# Substitutions in a minibinder against a Thalassolituus MGMT family protein

Target, an MGMT family protein from Thalassolituus: MPEEIQTPSDEERLYIALSSVPAGRVIAYGELARLAGLPGRARWAGRTLSKLPDGTALPWHRVINANRKISLPNGSPGYEEQRQRLLSEGIHFSPAGTIDRKFLLT

Starting binder, 87 residues: FNIAKFLKKEGFTKLDIRVFALVLSFVKEKIDTFESIEDIERYEEENYPEFAKIYMKIFREVKGKVDLEEFKKAMREAVRKLWKELQ

Folding the sequences together gives this model.
């Protein structure tokens, strides 16, 4: 039977890891890459996530920078969308825009 | 039943469907270890919560038409079909 499972690409590994991040939790780019089996590739992870198609069900909004902040420019449409999705999932932001460590998946 | 067509109709992207097929291929060996639909749901929610919703949409579409063993068989076959369509 032609049932051979294809080995996922590095990008697909990242997307699979992303799919494991539950609502109400967040993960930094570097830790997401480590979870995907690709340690040390935080910048690559960020670029890879930027390629996601509009309307994806993948929870890109749950990925934040190492300082526990949204990495998109403050006031940008993408920043506001990410912020609103996280708020709807029960994530809290400090006045400085920092997400409490208690929301980190790891 | 055409899972890819169903998921596109439900608004999932081509990438979503591809990732779902990959997740399914990793869990198909586990499917036979489950004793109930609830066990499957719990496993998916614990490990792939965003795609557990997709799995349950498919199950509800076929609910009452098949028993647990038929559902397991259908999901294994769906993985093969999705993979073929995404090649």
């Amino acid at each position: 039977m032609p049932e051979e499972i294809q080995t996922p690409s590095d990008e697909e590994r990242l997307y699979i890891a992303l799919s494991s991040v539950p609502a109400g939790r967040v993960i930094a780019y570097g830790e997401l890459a480590r979870l995907a089996g690709l340690p040390g590739r935080a910048r690559w992870a960020g670029r890879t996530l930027s390629k996601l198609p509009d309307g994806t069900a993948l929870p890109w909004h749950r990925v934040i920078n190492a300082n526990r902040k949204i990495s998109l420019p403050n006031g940008s449409p993408g920043y506001e969308e990410q912020r609103q999705r996280l708020l709807s999932e029960g994530i809290h932001f400090s006045p400085a825009g920092t997400i409490d460590r208690k929301f980190l998946l790891t | 039943f055409n899972i890819a067509k169903f998921l596109k109709k439900e608004g999932f992207t081509k990438l979503d469907i591809r990732v779902f097929a990959l997740v399914l291929s990793f869990v198909k060996e586990k499917i036979d270890t489950f004793e109930s639909i609830e066990d499957i749901e719990r496993y998916e929610e614990e490990n792939y919560p965003e795609f557990a919703k997709i799995y349950m949409k498919i199950f509800r579409e076929v609910k009452g038409k098949v028993d647990l063993e038929e559902f397991k068989k259908a999901m294994r076959e769906a993985v093969r079909k999705l993979w073929k369509e995404l090649q």

The site combines a target helix carrying Glu12, Tyr15, Ile16, Ser19 and Ser20 with a loop running from Leu52 to Pro59. The target's N-terminal segment, including Ile5 and Pro8, precedes this helix, and Pro22 follows it. The starting binder meets this surface mainly through helix 2, the loop before it and helix 4.

All structures and effects on binding described here are computed, and none has been tested experimentally. Each candidate is made from, and compared with, the running best, which is initially the starting binder.

## Binder helices 2 and 4 at the target helix and loop

The first candidate, Leu22Ser, is predicted to be severely damaging. In helix 2, the binder's Leu22 rests against target Pro8, Glu12 and Ile16, whereas the serine variant cannot be placed on the target with confidence. Serine is probably too small and polar to replace that nonpolar packing. Leucine stays.

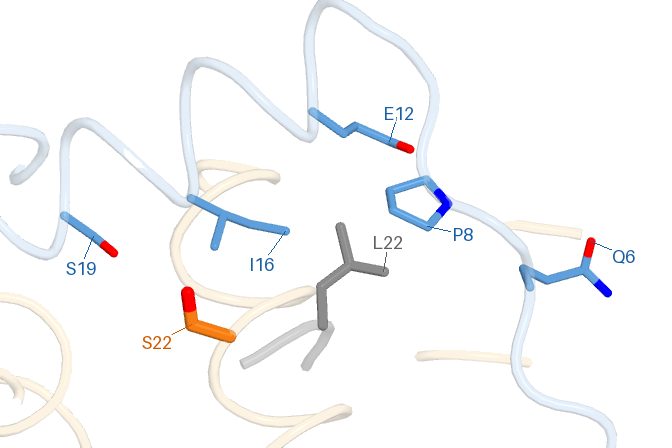
Leu22Ser overlaid on the earlier design's pose, with the old side chain in gray, the new one in orange, and target Gln6, Pro8, Glu12, Ile16 and Ser19 in blue. Here and below, any dashes link polar atoms that lie close in one sampled model; some don't hold up in repeat predictions, and the text doesn't count them.

Glu50Leu, in helix 4, is strongly favored by the calculation. The glutamate lies against target Pro59 and forms a salt bridge with Arg62. Leucine instead meets target Ser19, Ala57 and Leu58, and elsewhere binder Glu29 gains contact with target Ile5. Nonpolar packing between the target's helix and loop appears to be worth more than the ion pair it replaces. This candidate becomes the running best.

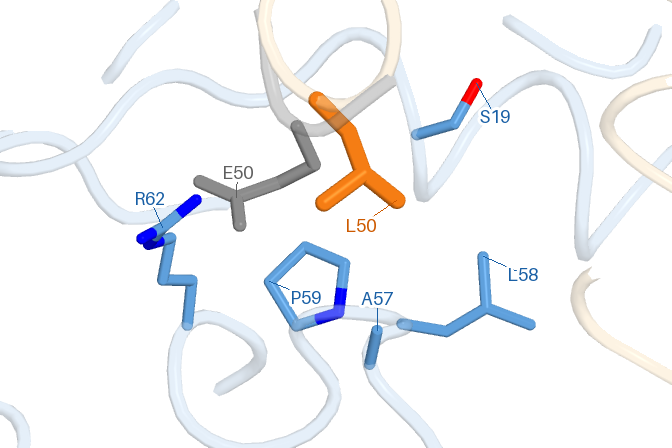
Glu50Leu with target Ser19, Ala57, Leu58, Pro59 and Arg62.

In helix 2, Arg18Lys is computed to be unfavorable. Both side chains lie against target Glu12 and form a salt bridge with it, so the contacts do not explain the difference. Arginine's broad guanidinium group may pair better with the carboxylate. Arg18 is retained.

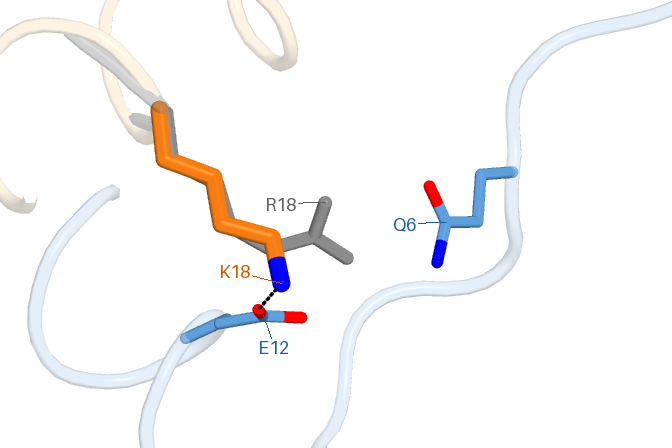
Arg18Lys with target Gln6 and Glu12.

Val19Trp is predicted to destabilize the complex greatly. The binder's Val19 projects from helix 2 into a hydrophobic patch formed by target Tyr15, Ile16 and Leu58. With tryptophan, no reliable arrangement of the complex emerges, plausibly because the indole ring exceeds the space that valine fills. The substitution is discarded.

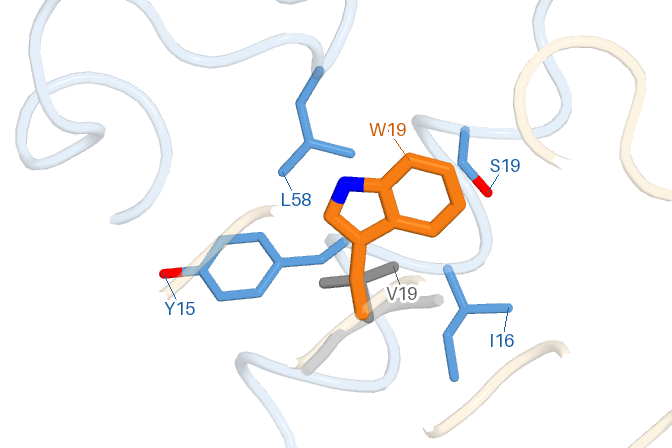
Val19Trp with target Tyr15, Ile16, Ser19 and Leu58.

Farther along helix 2, Phe26Gln is predicted to be tolerated, with little net change. Phenylalanine touches target Pro8 and Ile16, while glutamine keeps only Ile16, and binder Glu29 loses its contact with target Ile5. The aromatic ring thus seems dispensable here. Without a gain, the running best keeps Phe26.

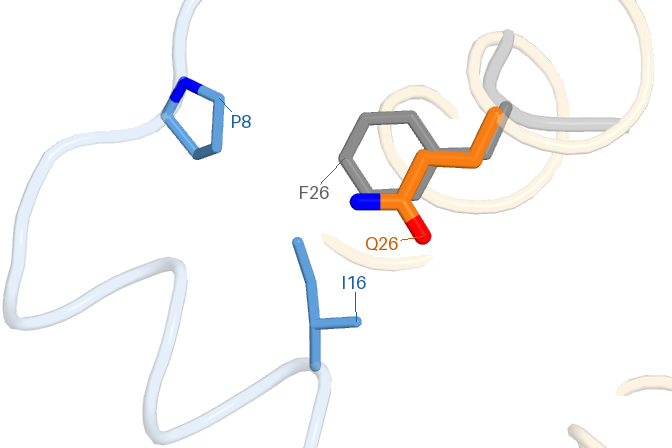
Phe26Gln with target Pro8 and Ile16.

Val19Glu is computed to be highly unfavorable. The valine's packing against target Tyr15, Ile16 and Leu58 gives way to a model with no dependable binding geometry. A likely cause is the cost of stripping water from a carboxylate in nonpolar surroundings. Valine remains.

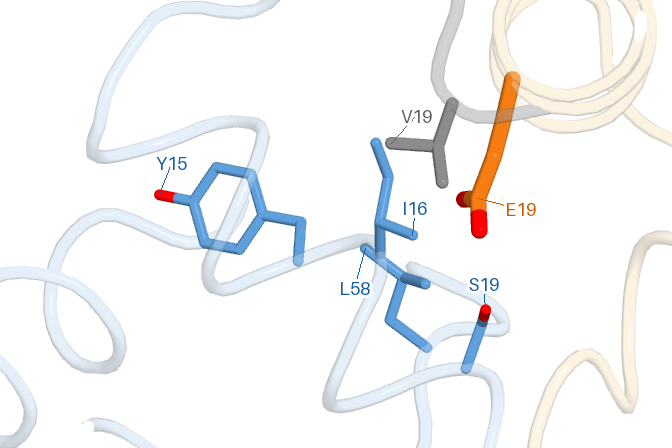
Val19Glu overlaid on the earlier design's pose, with target Tyr15, Ile16, Ser19 and Leu58.

One helical turn away, Val23Glu is predicted to be harmful. Valine contacts target Ile16, whereas glutamate hydrogen-bonds to target Ser19. Binder Leu50 also gains a backbone hydrogen bond with that serine, and binder Pro49 loses contact with target Pro22. The new polar interactions apparently do not repay the lost packing, and Val23 is kept.

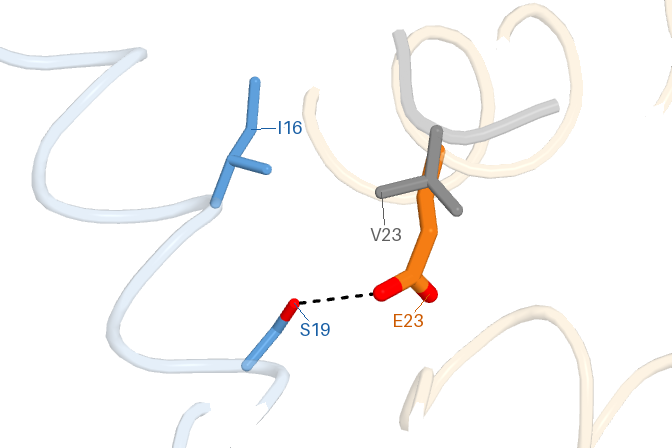
Val23Glu with target Ile16 and Ser19.

## Binder helix 5 and the contacts around target Leu58

Met75His, in helix 5, is predicted to be advantageous. Neither side chain makes a persistent contact with the target, and the only interface change is that binder Thr13 no longer touches target Pro53. The contacts do not account for the gain, although an indirect effect on the binder's conformation is possible. His75 joins Leu50 in the running best.

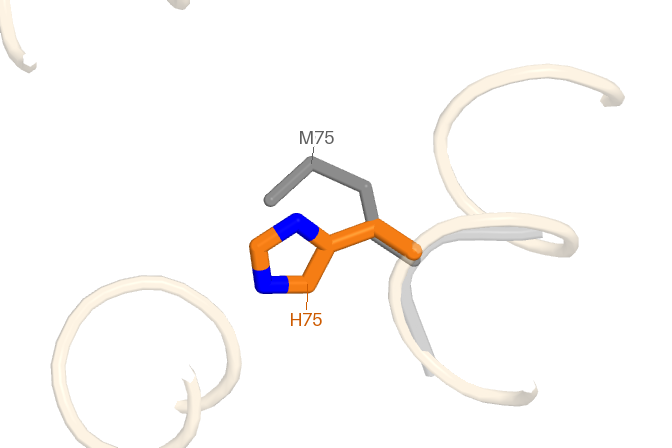
Met75His, with no target residue near enough to be drawn.

Val19Gln is strongly disfavored by the calculation. Glutamine retains the valine's contact with target Tyr15 but loses Ile16 and Leu58. New contacts elsewhere, between binder Thr13 and target Pro53 and between binder Leu15 and target Leu52, do not compensate. Since glutamine is neutral, charge alone cannot explain this position's sensitivity. Together with tryptophan and glutamate, it suggests a need for a side chain that is both compact and nonpolar. Val19 stays.

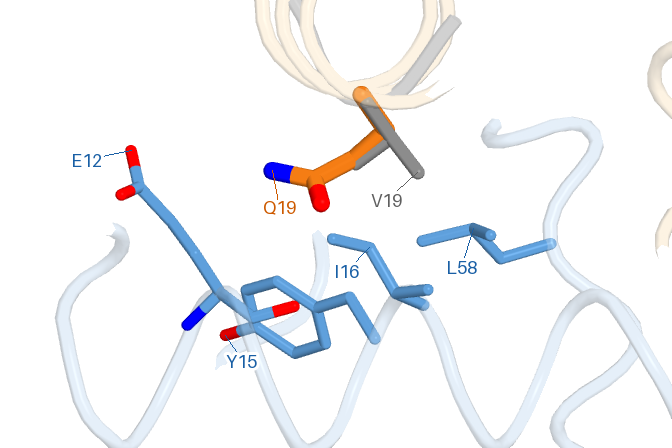
Val19Gln with target Glu12, Tyr15, Ile16 and Leu58.

In helix 4, Leu50Trp is predicted to be very harmful. Tryptophan keeps the leucine's contacts with target Ser19, Ala57 and Leu58 and adds a hydrogen bond to the Ala57 backbone. Binder Thr13 regains target Pro53, but binder Phe51 loses target Ser19. The large ring may disturb the neighboring packing by more than a hydrogen bond can offset. The running best keeps leucine.

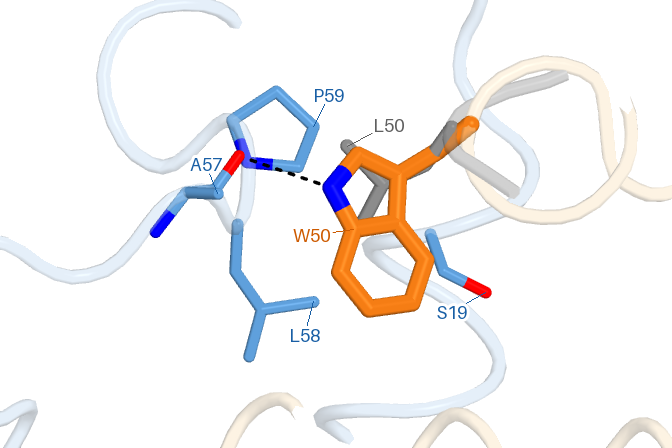
Leu50Trp with target Ser19, Ala57, Leu58 and Pro59.

Leu15Glu, near the start of helix 2, is predicted to destabilize the complex. Leucine spans target Tyr15, Pro53 and Leu58. Glutamate keeps only Tyr15 and brings its negative charge close to target Glu12. Lost packing against the loop and charge repulsion probably both contribute, and the substitution is not carried forward.

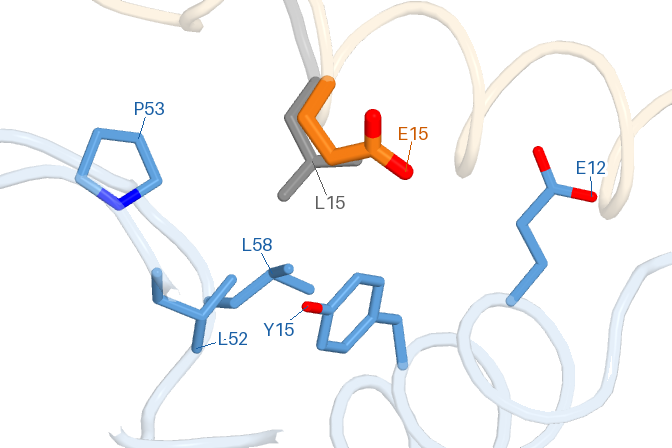
Leu15Glu with target Glu12, Tyr15, Leu52, Pro53 and Leu58.

## Binder helix 2 and the target's N-terminal segment

Lys14Glu is computed to be essentially neutral. Neither lysine nor glutamate engages the target steadily from this helix 2 position, which may be why reversing the charge matters so little. The running best is unchanged.

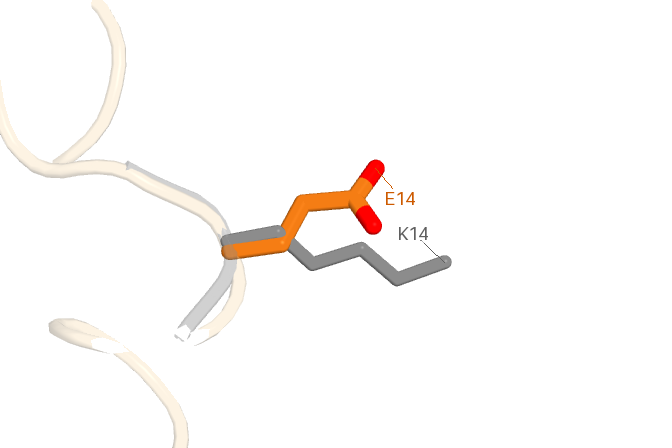
Lys14Glu, with no target residue close enough to be shown.

Ser25Thr is predicted to be harmless, though no real improvement. The serine only grazes target Ile5 in the running best, and threonine makes no lasting contact. Such a marginal interaction seems to contribute little. Ser25 is retained.

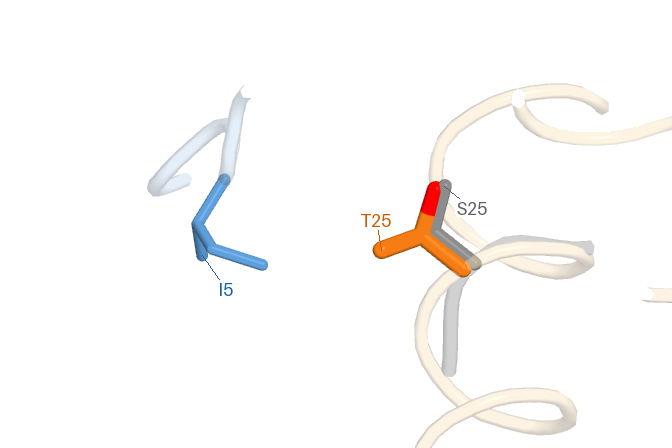
Ser25Thr with target Ile5.

Leu22Ile is neither clearly favored nor disfavored by the calculation. Isoleucine preserves the leucine's contacts with target Pro8, Glu12 and Ile16. Elsewhere, binder Lys28 gains a salt bridge with target Glu4 while binder Glu29 brings a like charge near the same residue, effects that may cancel. Set beside the serine variant, this result suggests that hydrophobic bulk matters more at position 22 than exact branching. Leucine remains in place.

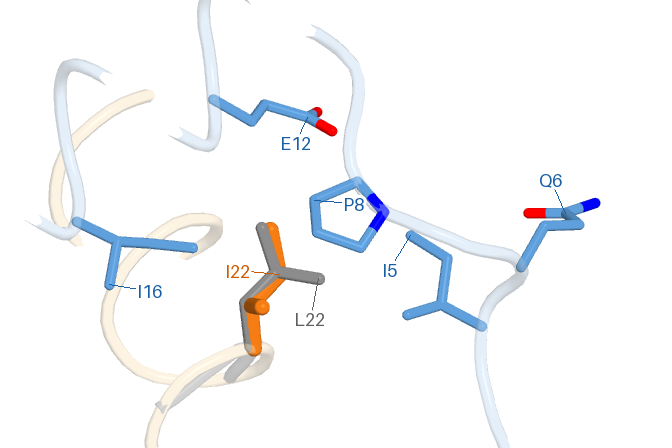
Leu22Ile with target Ile5, Gln6, Pro8, Glu12 and Ile16.

## The target loop and the end of the target helix

Asp16Pro, in helix 2, is predicted to be highly damaging. The aspartate fits against target Thr56 and Ala57, hydrogen-bonding to Thr56 and to the Ala57 backbone. The proline variant yields no trustworthy model of the complex. Proline cannot make those side-chain hydrogen bonds and may also distort the binder's backbone, and this candidate does not separate the two effects. Asp16 is kept.

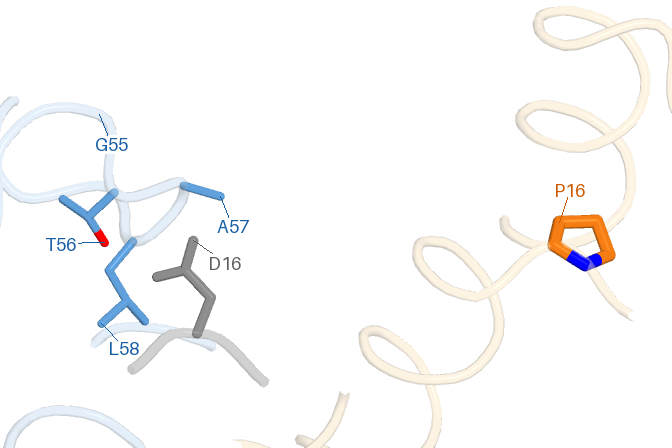
Asp16Pro overlaid on the earlier design's pose, with target Gly55, Thr56, Ala57 and Leu58.

Leu50Phe is computed to be unfavorable. Like leucine, phenylalanine touches target Ser19, Ala57 and Leu58, and it adds contact with Pro59 and a backbone hydrogen bond with Ser19. Binder Thr13 regains target Pro53, but binder Leu15 loses target Leu58. As with tryptophan, an aromatic residue here gains interactions while another binder residue loses its own, which suggests that leucine fits the shared space better. Leu50 stays.

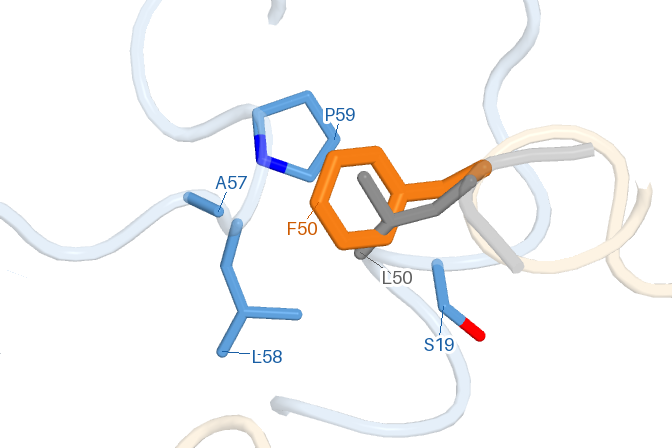
Leu50Phe with target Ser19, Ala57, Leu58 and Pro59.

At the adjacent position in helix 4, Pro49Ser is predicted to be harmful. Proline sits against target Ser20 and Pro22. Serine keeps the Pro22 contact but replaces packing on Ser20 with a hydrogen bond to its backbone, and also forms a backbone-to-backbone hydrogen bond with target Ser19. The proline ring's nonpolar surface and rigidity may be worth more than these bonds, which compete with water. Proline is retained.

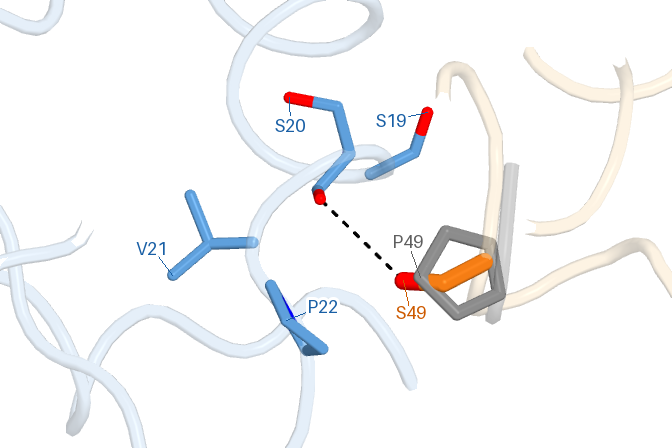
Pro49Ser with target Ser19, Ser20, Val21 and Pro22.

## The interface as a whole

The best design overall carries Glu50Leu and Met75His. It is strongly favored by the calculation over the starting binder, and its interface is predicted with confidence.

Final binder: FNIAKFLKKEGFTKLDIRVFALVLSFVKEKIDTFESIEDIERYEEENYPLFAKIYMKIFREVKGKVDLEEFKKAHREAVRKLWKELQ

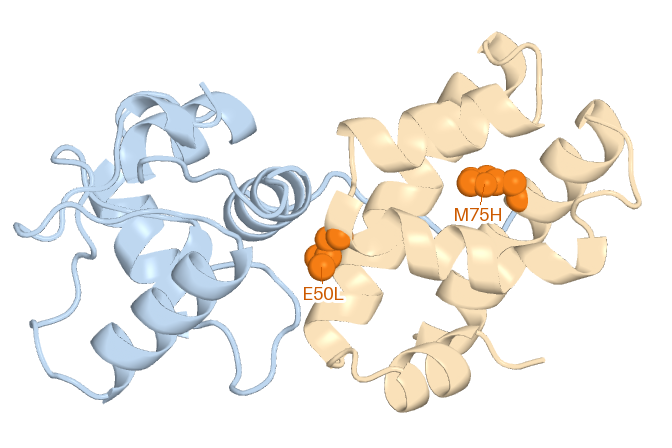
The final complex, with the target in pale blue, the binder in pale orange, and the side chains from Glu50Leu and Met75His as orange spheres.

Against this target, the predictions favor a closely fitted hydrophobic surface over target Tyr15, Ile16 and Leu58. On binder helix 2, this means a compact nonpolar residue such as valine at 19, leucine at 15, leucine or isoleucine at 22, and valine at 23. On helix 4, they favor proline at 49 and leucine at 50, the latter bridging target Ser19 and the loop at Ala57 and Leu58. Binder Phe12 and Phe51 also contact the target, but no candidate tests them.

The polar residues that the predictions favor keeping are binder Asp16, which hydrogen-bonds to the target loop, and Arg18, which is preferred to lysine opposite target Glu12. Histidine is favored over methionine at binder position 75 for reasons the contacts leave open, while positions 14, 25 and 26 accept the substitutions tried without benefit.

The predictions argue against glutamate at binder positions 15, 19, 23 and 50, bulky or polar residues at 19, aromatic rings at 50, serine at 22 or 49, and proline at 16. Added hydrogen bonds at 23, 49 and 50 bring no predicted gain where existing packing is lost along with them.